# Mutating a minibinder against L-fucose mutarotase

The target is L-fucose mutarotase from Eubacteriales.

Target sequence: MLKNIPTCMSPDLLRALCAIGHGSKIMICDGNCDIKTLGHPDAFRIRVDGVGGAEILKAILDLIPLDDYIDNSVRICKTDNGIPAPGVWKKYEEIVRNSEEYAKLPNGIDYQDGKEFWSVAPELDLVIGTGEEDIYGNIFVQKGVIRKK

Starting binder: SMAEKLKREIARDERELKRQLKVLPNIMKKLMRLKKELAEAKDGDDKKKLKEDIKYAKEDAAHTKKEIPELKKEIAKKKKLYEKHKGQ

The two are predicted to dock like this:
């Protein structure tokens, strides 16, 4: 346990967040996602039991910045025809809106069709399996530059 | 074994090189956009923030431009060592 670090931030997850760099691609997966099939061969693949996607997203964005050199550093896969937006998207929107880099993301979260969203799968550097029960609860983030003030 | 260690290190370095090569064009495109925005800005607080962002983008581009050839050299060196040790 660490002061000011949530318990969902395991040693393995913290190590992965430190090891990846500017432009690194992170997928926070809902409970239906098979993380073993995602990412490049050396990707970090980490399971975080008992927590939803929003708790993980909040903890990550408290520790790393979003990449502000591209317009779509946060992405969500759209629902299929007639399927309503899951409740977790509202939590994701709130967390992203409160991020330091939000003003530099011209469209906020990029809601992509499934083919576009998953096209990045073989390039993922960190894949996090969560207990998120909402289907369509996967969210992509791209790590930015950490600056000392 | 040495060969297996070198193979893993080479793969890691090649992924890092690929990441840096993708990042650099993004930094350069943003730098050009920021310079255009600064030229058009009228508010002093906006100008100050844009100048700071431009400073960081220049530093990030310079760092990336320096690291790419150094990483290419290191990969080439490790590949040469791998050829010497492969089969062990």
């Amino acid at each position: 346990m660490l002061k000011n670090i949530p318990t969902c931030m395991s040693p393995d997850l913290l190590r992965a967040l430190c090891a990846i760099g500017h432009g690194s691609k992170i997928m926070i997966c809902d409970g239906n996602c098979d993380i073993k099939t995602l990412g490049h061969p050396d990707a970090f693949r980490i399971r975080v039991d008992g927590v939803g996607g929003a708790e993980i997203l909040k903890a990550i964005l408290d520790l790393i910045p979003l990449d502000d050199y591209i317009d779509n550093s946060v992405r969500i896969c759209k629902t299929d025809n007639g399927i309503p937006a899951p409740g977790v998207w509202k939590k994701y929107e709130e967390i992203v809106r409160n991020s330091e880099e939000y003003a530099k993301l011209p469209n906020g979260i990029d809601y992509q069709d499934g083919k576009e969203f998953w096209s990045v799968a073989p390039e993922l550097d960190l894949v996090i399996g969560t207990g998120e029960e909402d289907i369509y609860g996967n969210i992509f983030v791209q790590k930015g530059v950490i600056r000392k003030k | 074994s040495m060969a297996e260690k070198l193979k893993r290190e080479i793969a890691r370095d090649e992924r890092e090189l690929k990441r840096q090569l993708k990042v650099l064009p993004n930094i350069m495109k943003k730098l050009m956009r920021l310079k255009k925005e600064l030229a058009e800005a009228k508010d002093g607080d906006d100008k100050k923030k844009l100048k700071e962002d431009i400073k960081y983008a220049k530093e990030d581009a310079a760092h990336t431009k320096k690291e790419i050839p150094e990483l290419k050299k290191e990969i080439a060196k490790k590949k040469k060592l791998y050829e010497k040790h492969k089969g062990q």

All structures here are computed, so every effect on binding is a prediction, not a measurement.

## R15H

Binder R15, on helix 1, hydrogen-bonds to target H40, rests against P41 and forms a salt bridge with D42. With histidine here, predicted affinity rises, and R15H is carried forward.

H15 keeps the bond to target H40 and adds one to D125. The compact polar ring may suit this site well enough to offset the lost P41 and D42 contacts, as well as a lost salt bridge between binder D53 and target K104.

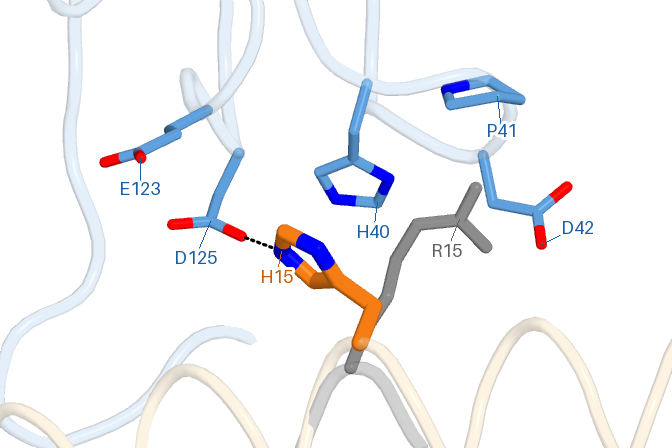
R15H near target H40, P41, D42, E123 and D125, with the old side chain gray, the new one orange and target residues blue. Each close-up shows one of several predicted models, with close polar atoms joined by dashes; the text goes by what most predictions agree on, which may be fewer bonds.

## I27A and K30Q

On helix 1, binder I27 lies against target H22 and Y69, while binder K30 touches that tyrosine and hydrogen-bonds to the backbone of target D68. The mutant greatly underperforms the best design so far in silico.

It has no reliably modelled binding position. Alanine probably covers too little of the aromatic rings, and glutamine may not reach the backbone, but the effects cannot be separated.

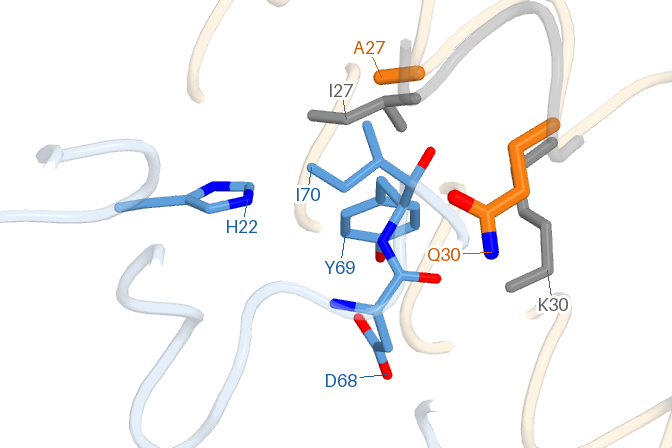
I27A and K30Q overlaid on the earlier pose, beside target H22, D68, Y69 and I70.

## I27W and Y56Q

This mutant enlarges binder I27, which meets target H22 and Y69, and replaces binder Y56, which leans on target R147 from helix 2. The pair is predicted to be severely damaging.

No convincing complex emerges. Tryptophan may crowd the target's rings, although this mutant alone cannot show which mutation is responsible.

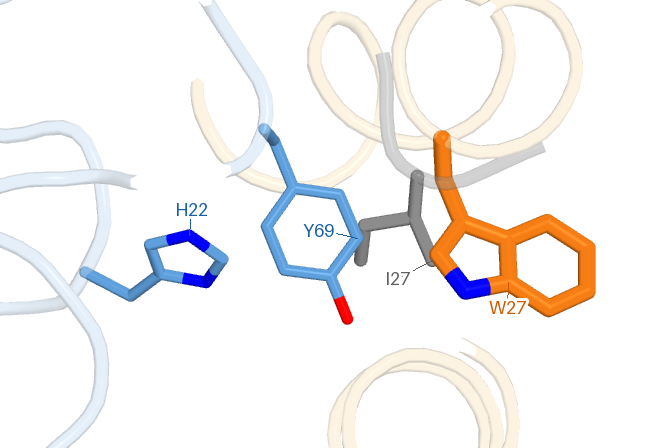
I27W beside target H22 and Y69.

## D60R

Binder D60, on helix 2, hydrogen-bonds to target Y69 and forms a salt bridge with R147. Predicted affinity falls steeply with arginine.

The binder's placement becomes uncertain. Losing the carboxylate probably breaks both interactions, and the new positive charge may repel target R147.

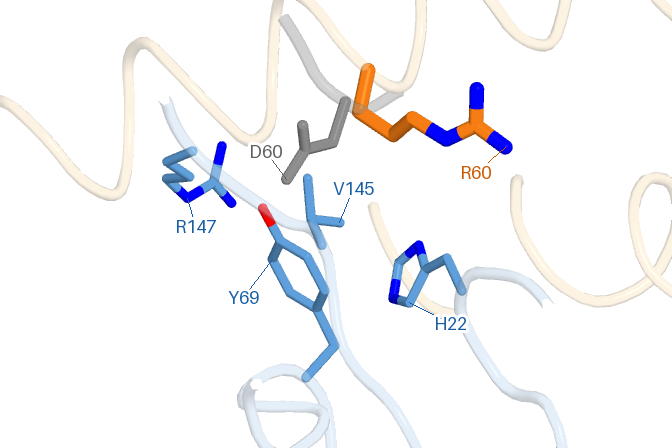
D60R overlaid on the earlier pose, with target H22, Y69, V145 and R147.

## K22S

From helix 1, binder K22 forms a salt bridge with target E123. Serine is predicted to be tolerated, with no clear gain, so K22 stays.

S22 only grazes target K25, while binder R12 and R19 gain contact with target D42 and S24, respectively. The salt bridge may be worth little, as is common for charge pairs that compete with water.

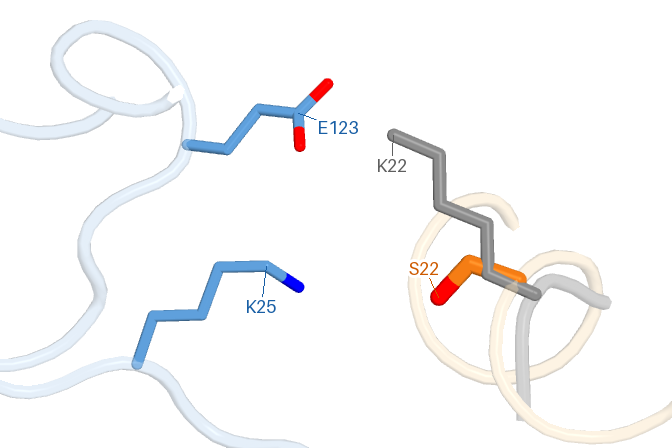
K22S near target K25 and E123.

## I27V and K30R

These mutations keep binder I27 hydrophobic, against target H22 and Y69, and binder K30 positive, beside target D68 and Y69. The mutant is far inferior by the score.

No dependable binding arrangement is found. Valine is only one carbon smaller and arginine retains the charge, which suggests that exact shape matters at one or both positions.

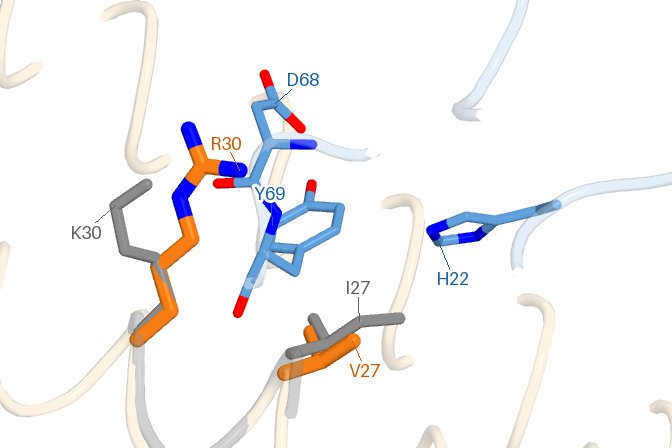
I27V and K30R overlaid on the earlier pose, with target H22, D68 and Y69.

## R12E and N26V

On helix 1, binder R12 brushes target D42, and binder N26 sits against target Y69 and I70. This mutant underperforms in silico.

E12 forms a salt bridge with the target's R15, while V26 retains only a light touch on target Y69. Binder R19 shifts from target G21 and H22 toward S24 and D125, and binder R33 loses its salt bridge with target D71. Poorer packing on the Y69 loop may contribute, though neither mutation is tested alone.

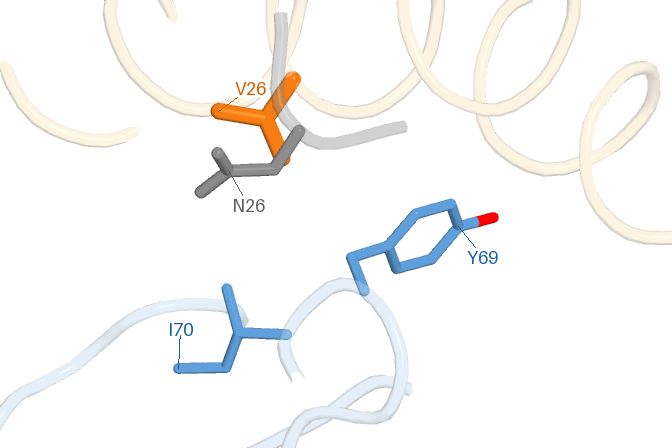
N26V beside target Y69 and I70.

## H15L

Binder H15 hydrogen-bonds to target H40 and D125. With leucine in its place, predicted affinity falls, and histidine stays.

L15 still rests on target H40, but its side chain cannot form hydrogen bonds. This site appears to reward polar interactions beyond simple packing.

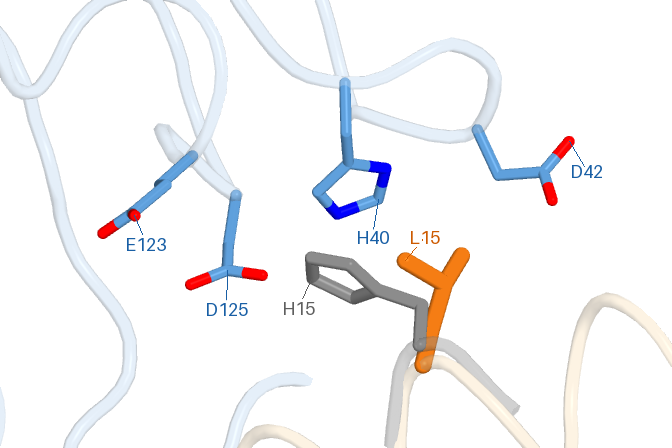
H15L near target H40, D42, E123 and D125.

## A57I

The methyl group of binder A57, on helix 2, meets target Y69. Isoleucine is predicted to be highly damaging.

The binder can no longer be placed with confidence. A branched side chain probably takes up space that the tyrosine needs.

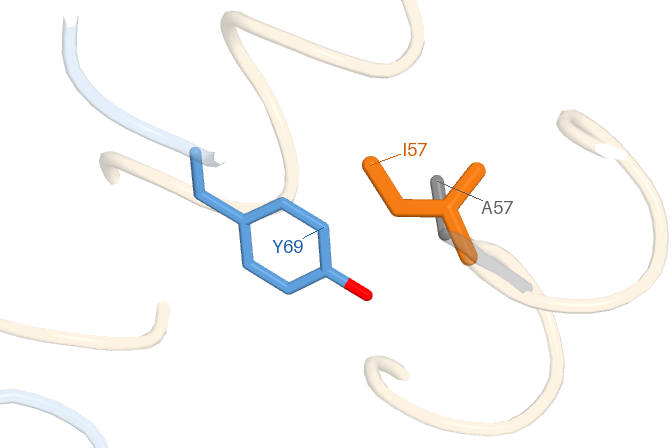
A57I beside target Y69.

## A57Y

The same binder alanine, facing target Y69, now becomes aromatic. The mutant underperforms in silico by a wide margin.

Again, no trustworthy complex results. Together with A57I, this suggests that the gap accepts only a small side chain.

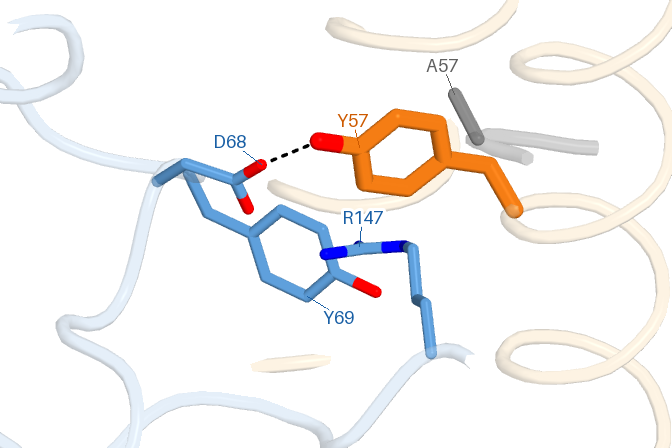
A57Y near target D68, Y69 and R147.

## R19K and L31M

On helix 1, binder R19 lies along target G21 and G23 and hydrogen-bonds to the H22 backbone. Binder L31 has no persistent target contact. The mutant is superior by the score, and both mutations are kept.

K19 touches target G23, hydrogen-bonds to S24 and forms a salt bridge with D125. M31 stays off the interface, and binder V23 loses contact with target H22. Lysine's new polar contacts are a plausible reason for the gain, but methionine may also contribute.

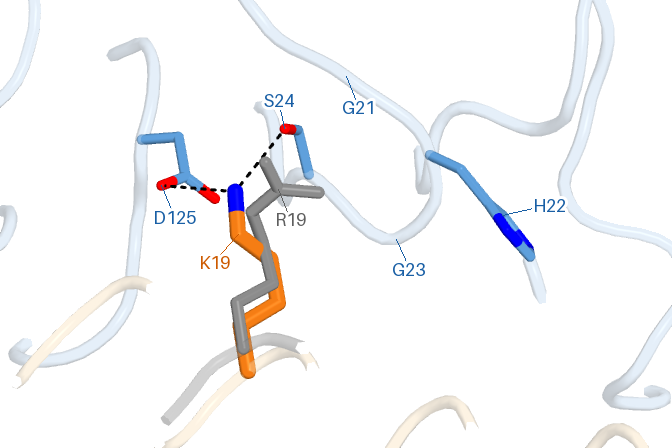
R19K with target G21, H22, G23, S24 and D125.

## K22L and Y56V

Binder K22 pairs with target E123, and binder Y56 lies against target R147. Making both aliphatic is predicted to be damaging.

L22 makes no lasting target contact. V56 still reaches R147, but binder A57 parts from target Y69. That loosening may explain more than the missing salt bridge, which K22S loses without penalty, though either mutation could cause it.

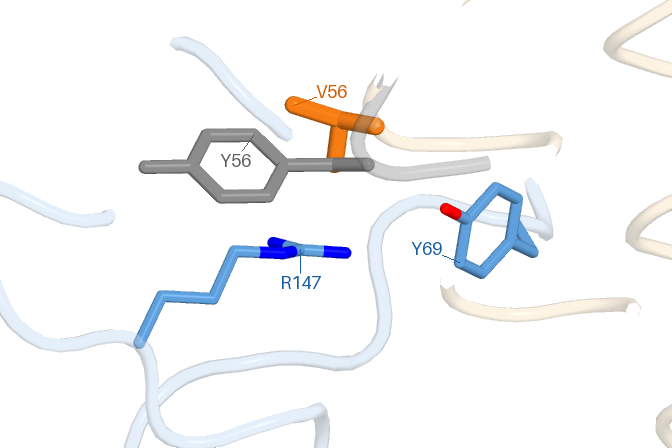
Y56V near target Y69 and R147.

## P25A and E67I

Neither binder P25, on helix 1, nor E67, on helix 2, consistently touches the target. The mutant outperforms the best design so far in silico and replaces it.

The new residues also stay off the interface, while binder V23 regains contact with target H22. Direct contacts explain little here. Proline disrupts helical hydrogen bonding, so alanine may steady the binding helix, but E67I could matter too.

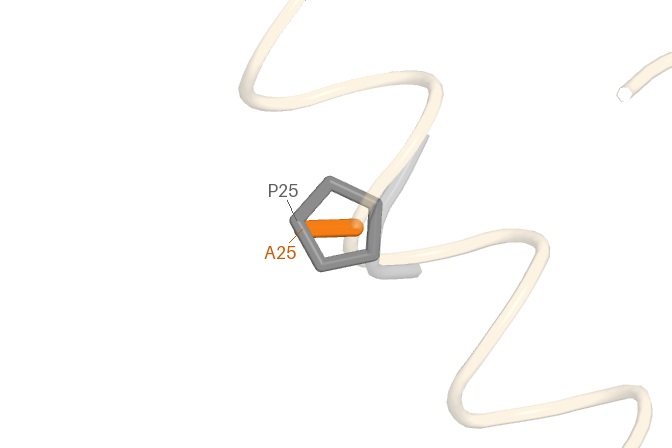
P25A, with no target residue close enough to draw.

## R8N and D60Y

Binder R8, on helix 1, only skims target D42, whereas binder D60 bonds with target Y69 and R147. Predicted affinity falls sharply.

N8 has no regular target partner, and Y60 lies against target H22 and V145. Binder I27 loses target H22, although binder R33 recovers its salt bridge with target D71. As with D60R, the missing carboxylate is a likely cause, but a role for R8N cannot be excluded.

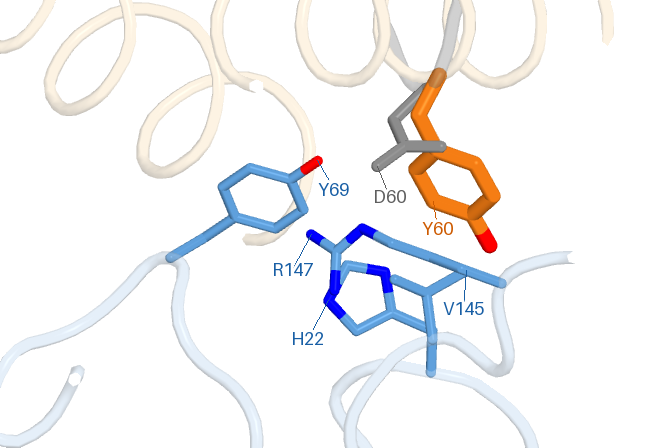
D60Y among target H22, Y69, V145 and R147.

## Y56Q

Binder Y56, which rests on target R147, now changes alone. The mutant is about level by the score, and tyrosine is retained.

Q56 still meets R147, while binder K22 loses its salt bridge with target E123. The aromatic ring seems dispensable. This points to I27W as the main problem in the earlier pair, although other binder positions have changed since.

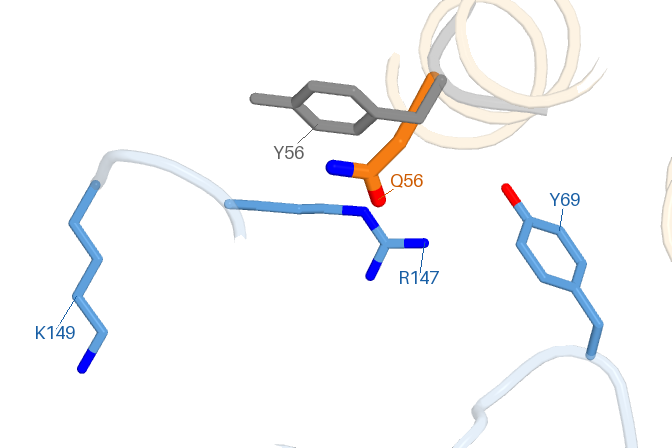
Y56Q near target Y69, R147 and K149.

## K22N

Binder K22 pairs with target E123 but also sits near the positively charged target K25. Predicted affinity is essentially unchanged with asparagine, which is not adopted.

N22 has no sustained target contact. Losing an attraction and a repulsion together may roughly cancel, which also fits K22S.

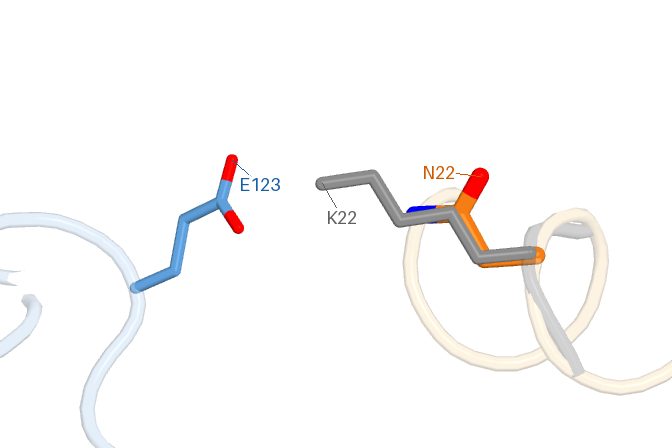
K22N near target E123.

## The resulting design

The best design overall carries R15H, R19K, P25A, L31M and E67I. It far outperforms the starting binder in silico, and its interface is predicted with confidence.

Final binder: SMAEKLKREIARDEHELKKQLKVLANIMKKMMRLKKELAEAKDGDDKKKLKEDIKYAKEDAAHTKKIIPELKKEIAKKKKLYEKHKGQ

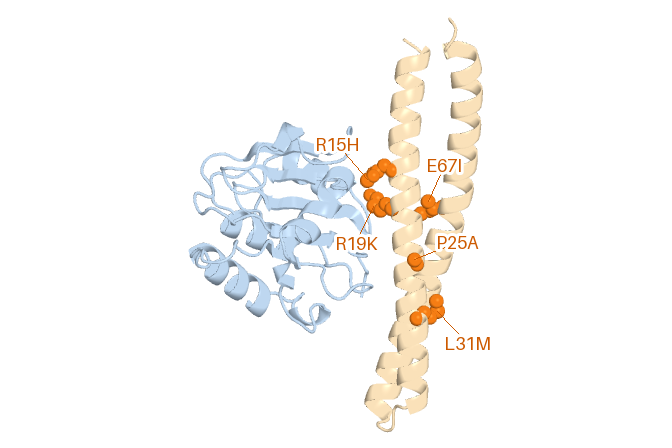
The final complex, with the target pale blue, the binder pale orange and side chains that differ from the start as orange spheres.

## What this target wants from a binder

The predictions favor a close fit around target Y69 and H22. On the binder, that means a small alanine at 57 and an aspartate at 60 to engage target Y69 and R147. Binder I27 and K30 are best kept together, since even a conservative double mutation is very costly, and N26 adds packing on the Y69 loop.

Around target H40, S24 and D125, the predictions favor polar partners: histidine at binder position 15 and lysine at 19, the latter tested only with L31M. Away from the interface, they favor P25A with E67I, possibly through a steadier scaffold.

Binder position 22 accepts serine or asparagine, and 56 accepts glutamine, but K22L with Y56V is unfavorable. The predictions also argue against bulk at 57, resizing 27, removing the acid at 60 and giving up hydrogen bonding at 15.